Interviewer: The target is a bacterial EVE domain-containing protein: MAYFLAKTDPETYAIEQLEQEQRTTWDGVRNAQAVRFIQTMKPGDTMLIYHSMGGAALVGEARVISEPRPDEHDSKSWVVDVEFVRRFATPVTLREIKETHLFDDWSLIRQSRLSTMSVPEKFVEWLRAKHILEVR

The starting binder is a nanobody: EVQLVESGGGLVQPGGSLRLSCAASGGTSGFRSMGWFRQAPGKEREFVAAIRWSDGYTAYADSVKGRFTISADNSKNTAYLQMNSLKPEDTAVYYCAKVGIVEPTDWGQGTLVTVSS

Predicted starting complex, target first:
């Protein structure tokens, strides 16, 4: 099971909308690097949802429920289906993550425009230690 | 692919109103949301408003809340932006876009709105 981070602008699609829908096709990824991350996803993988505007923070968790596939409505994009798992009671802000200095080499810190990326195992463990993610 | 055509831009005095339209045609299957964005000279393109087809959920940038209203006519695949109480800082090229979850995927050509005395 792999962990990914996926960004959205809460003004156009927020975690609350994912919660209301429960399942959706995660679309609108056009950056080639981000698309390559989509292409590596498998059913059962975790997608951490990050709001990029206004408060830059991890806000919840979704599960990948399909194989990745080309977007039939956007030739530059690939999609996966996801289901809502939960909202975090307290968002984990980008500021808090940066202040640890533990993740300075991670794409979240180094590539502010990349919308989809893998999550380092040490970050997953950090979230577990904070009781944000469940211990498996 | 979807084609998006904006209309309704023009010159208006401060305090005035305009109504923009965005008609979508072509591949409308899988069309989640339509949004309005604007770009003033020398600035980055910024979000203005969006509406979701399935349930009419709307979102607005703080700078336009209470002054702008987005609406949709699903039977015509058209979204509208009613702009009231216009200010000189609303001057920009306004773009309609098909909005996916992560980012906009298709853009119209833009319509110019100028607010000046």
């Amino acid at each position: 099971m792999a962990y990914f981070l996926a960004k959205t602008d809460p003004e156009t699609y927020a975690i609350e909308q994912l919660e209301q829908e429960q399942r959706t096709t995660w679309d609108g990824v056009r950056n080639a690097q981000a698309v390559r991350f989509i292409q590596t996803m498998k059913p059962g993988d975790t997608m951490l949802i990050y709001h990029s505007m206004g408060g830059a923070a991890l806000v919840g968790e979704a599960r990948v429920i399909s194989e990745p596939r080309p977007d039939e409505h956007d030739s530059k994009s690939w999609v996966v289906d996801v289901e809502f798992v939960r909202r975090f009671a307290t968002p984990v802000t980008l500021r808090e993550i940066k202040e640890t200095h533990l993740f300075d080499d991670w794409s979240l810190i180094r590539q502010s425009r990349l919308s989809t990326m893998s999550v380092p195992e040490k970050f997953v463990e950090w979230l577990r230690a904070k009781h944000i993610l469940e211990v498996r | 692919e979807v084609q998006l055509v904006e209309s309704g831009g023009g010159l208006v005095q401060p305090g005035g109103s305009l109504r923009l339209s965005c008609a979508a045609s072509g591949g409308t299957s899988g069309f989640r949301s339509m949004g309005w964005f604007r770009q003033a000279p020398g600035k980055e393109r910024e979000f203005v408003a969006a509406i979701r087809w399935s349930d009419g959920y709307t979102a607005y940038a703080d700078s336009v809340k209470g002054r702008f209203t987005i609406s949709a006519d699903n039977s015509k695949n058209t979204a509208y932006l009613q702009m009231n109480s216009l200010k000189p800082e609303d001057t920009a090229v306004y773009y309609c876009a098909k909005v996916g979850i992560v980012e906009p995927t298709d853009w119209g050509q833009g319509t110019l709105v100028t607010v000046s005395s």

Where do they meet?

Designer: The site centres on target residues Thr24 to Arg30, a strand running into a loop, flanked by Glu11 to Tyr13, helical Gln17 and Glu21, and the His73 loop. All three binder CDR loops take part. Numbering is sequential along each chain, not an antibody scheme. Every structure and outcome here is a computed prediction, untested by experiment.

Interviewer: In CDR1, Gly30 grazes target His73, while Arg32 forms salt bridges with target Glu21 and Asp27 and hydrogen bonds with Thr24 and Thr25. Does p.Gly30Pro + p.Arg32Ile reduce affinity?

Designer: Yes, predicted affinity falls, and no reliable binding pose emerges. Losing arginine's charge is a plausible cause, though proline may also distort the loop.

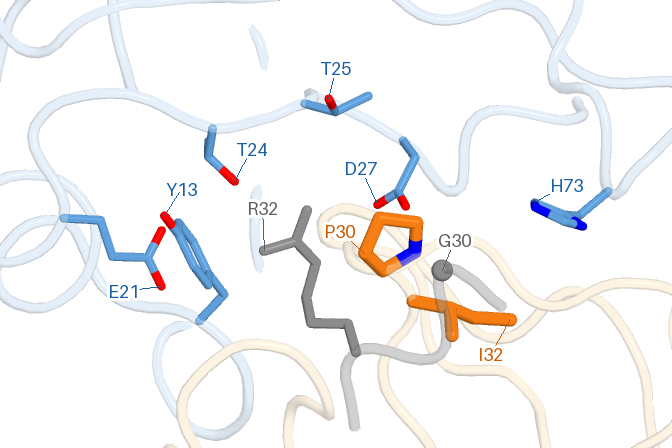
The changes p.Gly30Pro + p.Arg32Ile, old side chains gray and new orange, with target Glu21, Asp27 and His73 in blue. These views use one predicted model apiece and draw its polar contacts as dashes; only those that persist from model to model count as bonds in the text.

Interviewer: The mutant p.Arg32Thr + p.Glu103Asp replaces that arginine and CDR3's Glu103, which skims target Gly28 to Asn31. Does it bind more poorly, as my colleague thinks?

Designer: Yes, far more poorly in the prediction, with no dependable pose. Threonine probably cannot replace the salt bridges, but Asp103 may share the blame.

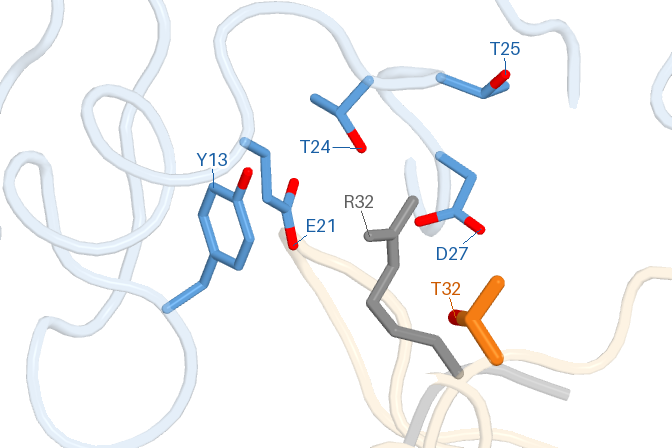
The change p.Arg32Thr near target Glu21, Thr24 and Asp27.

Interviewer: CDR2's Arg52 pairs with target Glu21. CDR3's Ile101 rests against target Tyr13 and Trp26, its backbone bonding to Thr8 and Asp27. Is p.Arg52Thr + p.Ile101Leu expected to enhance or reduce affinity?

Designer: To reduce it greatly. The new contacts are uncertain; a lost charge pair, a reshaped hydrophobic side chain, or both could be responsible.

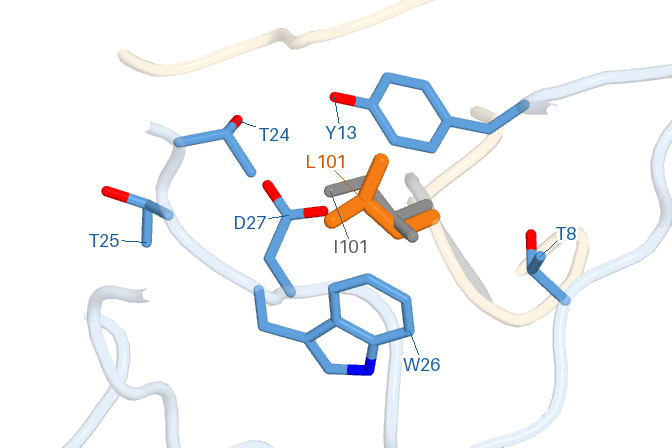
The change p.Ile101Leu near target Tyr13 and Trp26.

Interviewer: Does p.Gly30Ser + p.Ile101Phe, replacing the glycine near target His73 and that same isoleucine, sacrifice binding strength?

Designer: Yes, a large loss is predicted, and the binder cannot be placed reliably. Phenylalanine may crowd the target's aromatic rings, though serine's effect is not separated.

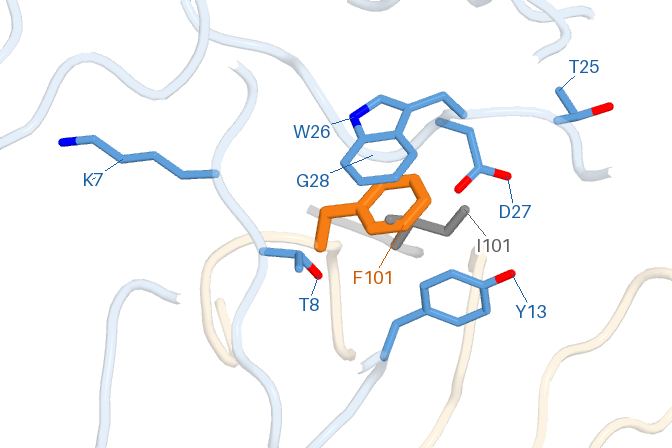
The change p.Ile101Phe near target Tyr13, Trp26 and Asp27.

Interviewer: CDR2's Tyr57 lies against target Gln17. Does p.Tyr57Phe reduce affinity?

Designer: No, predicted affinity stays about the same. Phenylalanine still meets Gln17, suggesting the hydroxyl is dispensable. The starting design remains the baseline.

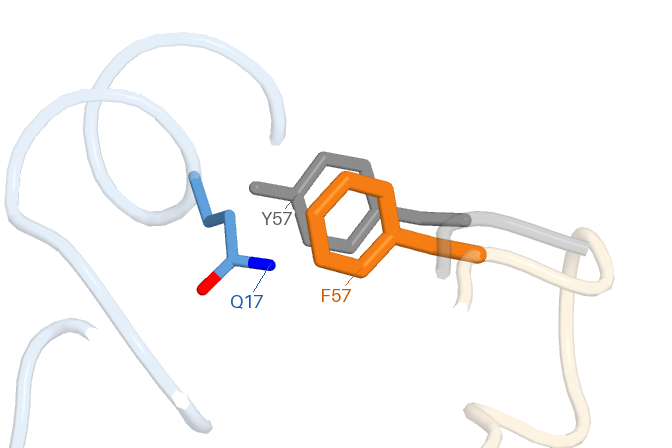
The change p.Tyr57Phe beside target Gln17.

Interviewer: CDR3's Val102 nestles against target Trp26, Gly28 and Val29, pairing backbones with Asp27. My colleague expects weaker binding from p.Arg52Thr + p.Val102Tyr, which also removes Arg52's bridge to target Glu21. Your opinion?

Designer: The prediction agrees: weaker, without a trustworthy pose. Tyrosine may be too bulky, but the missing bridge could matter too.

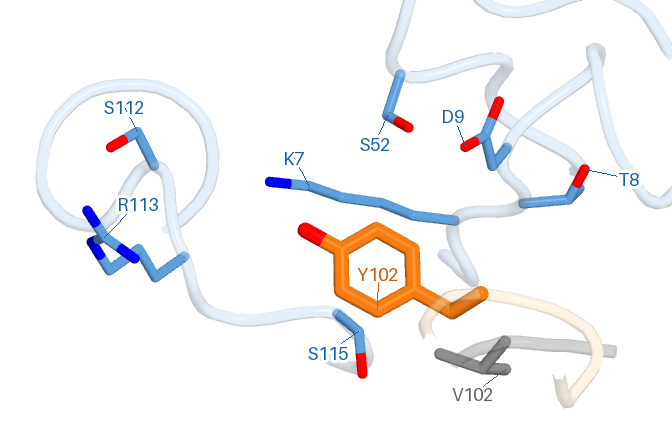
The change p.Val102Tyr with target Lys7, Thr8 and Ser115.

Interviewer: CDR1's Ser29 makes a backbone hydrogen bond to target His73. CDR3's Thr105 touches target Gly28, Arg30 and Asp74, its backbone bonding to Arg30. Should p.Ser29Gly + p.Thr105Asp enhance or reduce affinity?

Designer: It is expected to reduce it sharply, leaving the pose unresolved. Aspartate might be repelled by target Asp74, and glycine might loosen CDR1.

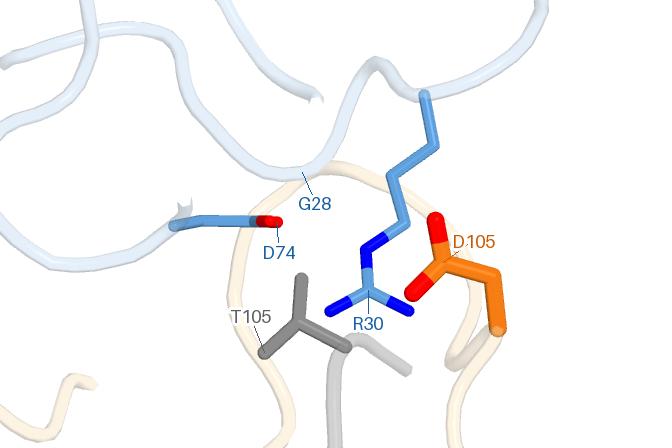
The change p.Thr105Asp, laid onto the earlier design's pose, near target Gly28, Arg30 and Asp74.

Interviewer: Does p.Ile101Leu + p.Thr105Asp, altering the contacts with target Trp26 and Arg30 together, sacrifice strength?

Designer: Yes, modelled strength drops steeply, with no settled arrangement. Both changes have appeared in other losing pairs, but neither alone, so I cannot divide the blame.

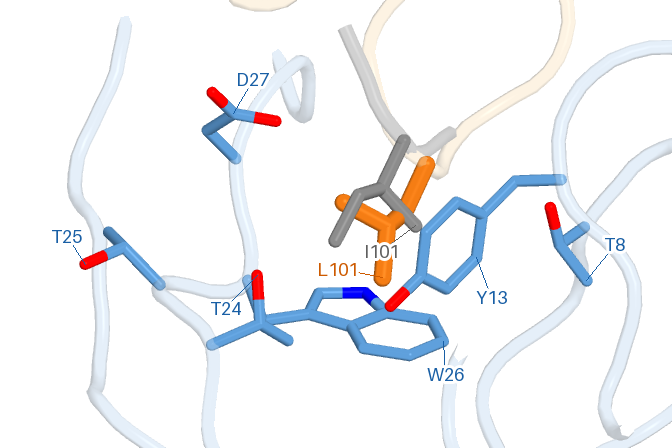
The change p.Ile101Leu with target Thr8, Tyr13 and Trp26.

Interviewer: Does p.Val102Leu alone, at the valine against target Trp26, Gly28 and Val29, reduce affinity?

Designer: Yes, predicted affinity falls greatly, and no convincing pose remains. Leucine is also hydrophobic, so shape probably matters: valine is shorter, and its branching near the backbone suits an extended chain pairing with target Asp27.

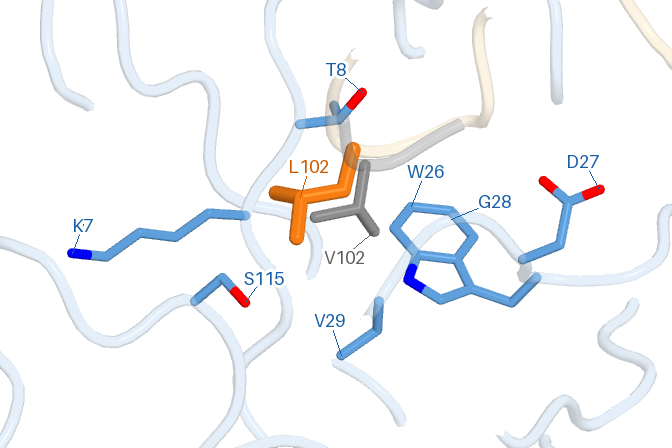
The change p.Val102Leu near target Trp26, Gly28 and Val29.

Interviewer: The mutant p.Val102His + p.Asp106Asn alters that valine and CDR3's Asp106, which brushes target Arg30. Is my colleague right to expect poorer binding?

Designer: Yes, computed binding is far poorer, with contacts undetermined. That fits a dislike of larger residues at position 102, although Asn106 may contribute.

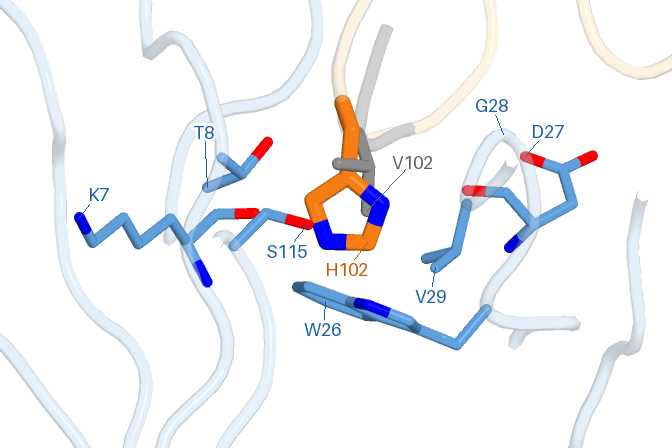
The change p.Val102His near target Trp26, Asp27 and Val29.

Interviewer: CDR3's Lys98 lightly touches target His73, and Ile101 leans on target Tyr13 and Trp26. Is p.Lys98Ser + p.Ile101Thr expected to be enhancing or reducing?

Designer: Strongly reducing, with no reliable placement. Threonine keeps the branching but is smaller and polar, perhaps a poor match for aromatic rings. Losing lysine could also count.

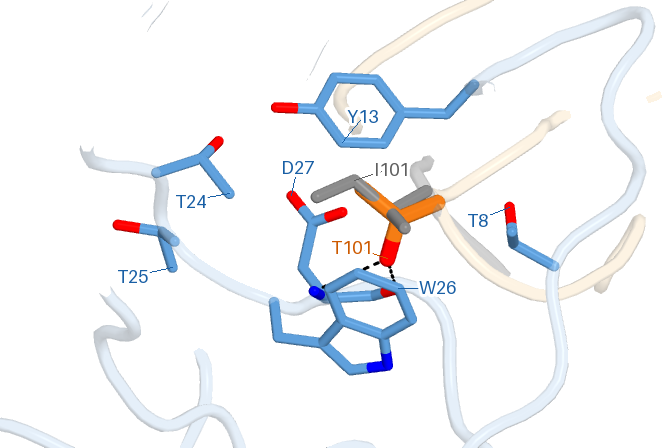
The change p.Ile101Thr near target Tyr13 and Trp26.

Interviewer: CDR1's Phe31 has no lasting target contact, and Tyr57 meets target Gln17. Does p.Phe31Ile + p.Tyr57Phe sacrifice strength?

Designer: No, predicted strength improves, and this mutant becomes the baseline. Ile31 makes no consistent contact either, Phe57 only grazes target Gln17, and binder Ser29 loses its bond to target His73, so contacts do not explain the gain. Since p.Tyr57Phe alone is neutral, Ile31 or the combination is probably responsible.

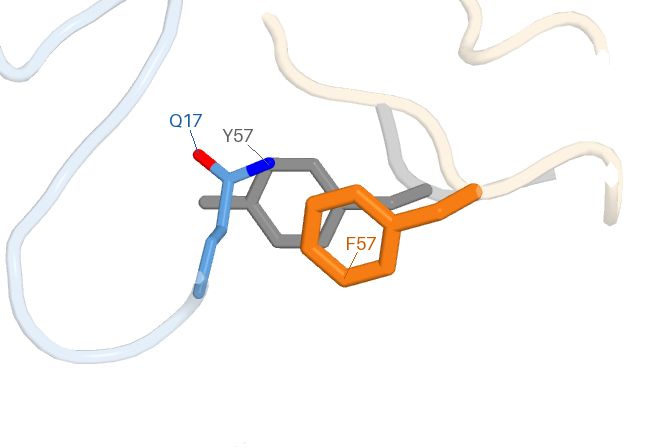
The change p.Tyr57Phe with target Gln17.

Interviewer: In this baseline, binder Arg32 bonds to target Thr24 and Thr25 and bridges to Asp27. Does p.Arg32Ile reduce affinity?

Designer: Yes, drastically in the prediction, and the pose becomes uncertain. This isolates the arginine, whose reach, charge and hydrogen bonding probably anchor CDR1.

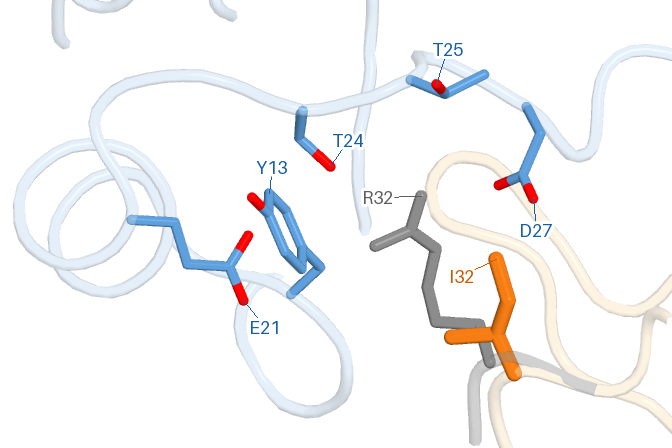
The change p.Arg32Ile near target Thr24, Thr25 and Asp27.

Interviewer: Binder Ser29 now just skims target His73, while Thr105 contacts target Gly28 and bonds to Arg30. My colleague suspects p.Ser29Ala + p.Thr105Ser binds more poorly. Is that true?

Designer: No, it is predicted to bind far more strongly, and both changes join the baseline. Ala29 still skims target His73, and Ser105 keeps only the packing against Arg30. Binder Glu103 gains hydrogen bonds to the backbone of target Gly28 and Arg30, and framework Glu44 bridges to target Arg113, while binder Arg52 loses its bridge to Glu21. The smaller serine may let CDR3 settle better, but neither change is isolated.

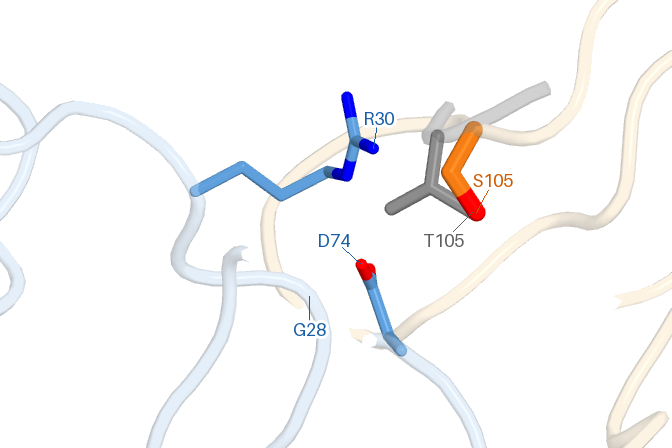
The change p.Thr105Ser near target Gly28, Arg30 and Asp74.

Interviewer: CDR3's Gly100 hardly reaches target Asp27 and Gly28. Is p.Gly100Pro expected to enhance or reduce affinity?

Designer: To enhance it, so it is kept. Proline sits against both residues and may stiffen the loop in a suitable shape. Binder Arg52 and Phe57 regain their hold on target Glu21 and Gln17, while binder Glu1 and Glu44 lose their bonds to target Ser75 and Arg113.

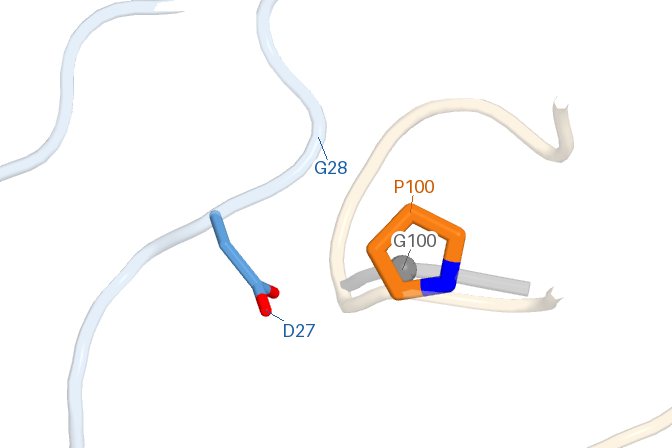
The change p.Gly100Pro beside target Asp27 and Gly28.

Interviewer: Which design is best overall?

Designer: The one carrying p.Ser29Ala + p.Phe31Ile + p.Tyr57Phe + p.Gly100Pro + p.Thr105Ser. It is predicted to bind far better than the start, with a confidently modelled interface: EVQLVESGGGLVQPGGSLRLSCAASGGTAGIRSMGWFRQAPGKEREFVAAIRWSDGFTAYADSVKGRFTISADNSKNTAYLQMNSLKPEDTAVYYCAKVPIVEPSDWGQGTLVTVSS

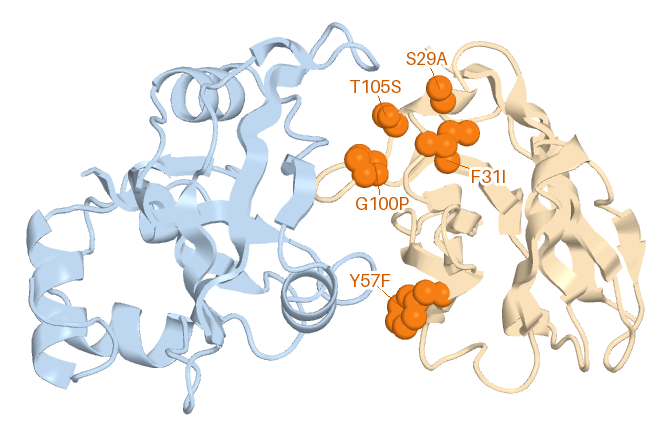
The final complex, target pale blue and binder pale orange, with side chains that differ from the start as orange spheres.

Interviewer: What does this target want from a binder?

Designer: The predictions favor a CDR3 that pairs its backbone with target Asp27 and Gly28, placing isoleucine at 101 against target Tyr13 and Trp26 and compact valine at 102 against Trp26 and Val29. They also favor arginine at 32, facing target Glu21 and Asp27, and proline at 100. Single changes support positions 32, 100 and 102; the case for Ile101, Ser105, Ala29 and Ile31 rests on paired changes.

Around that core, binder Arg52 pairs with target Glu21, binder Phe47 and Val99 cover target Thr12, and either tyrosine or phenylalanine serves at 57. The predictions argue against short, uncharged residues at 32 and larger ones at 102, even leucine. Less certainly, they disfavor replacing Ile101 or Arg52, or putting aspartate at 105.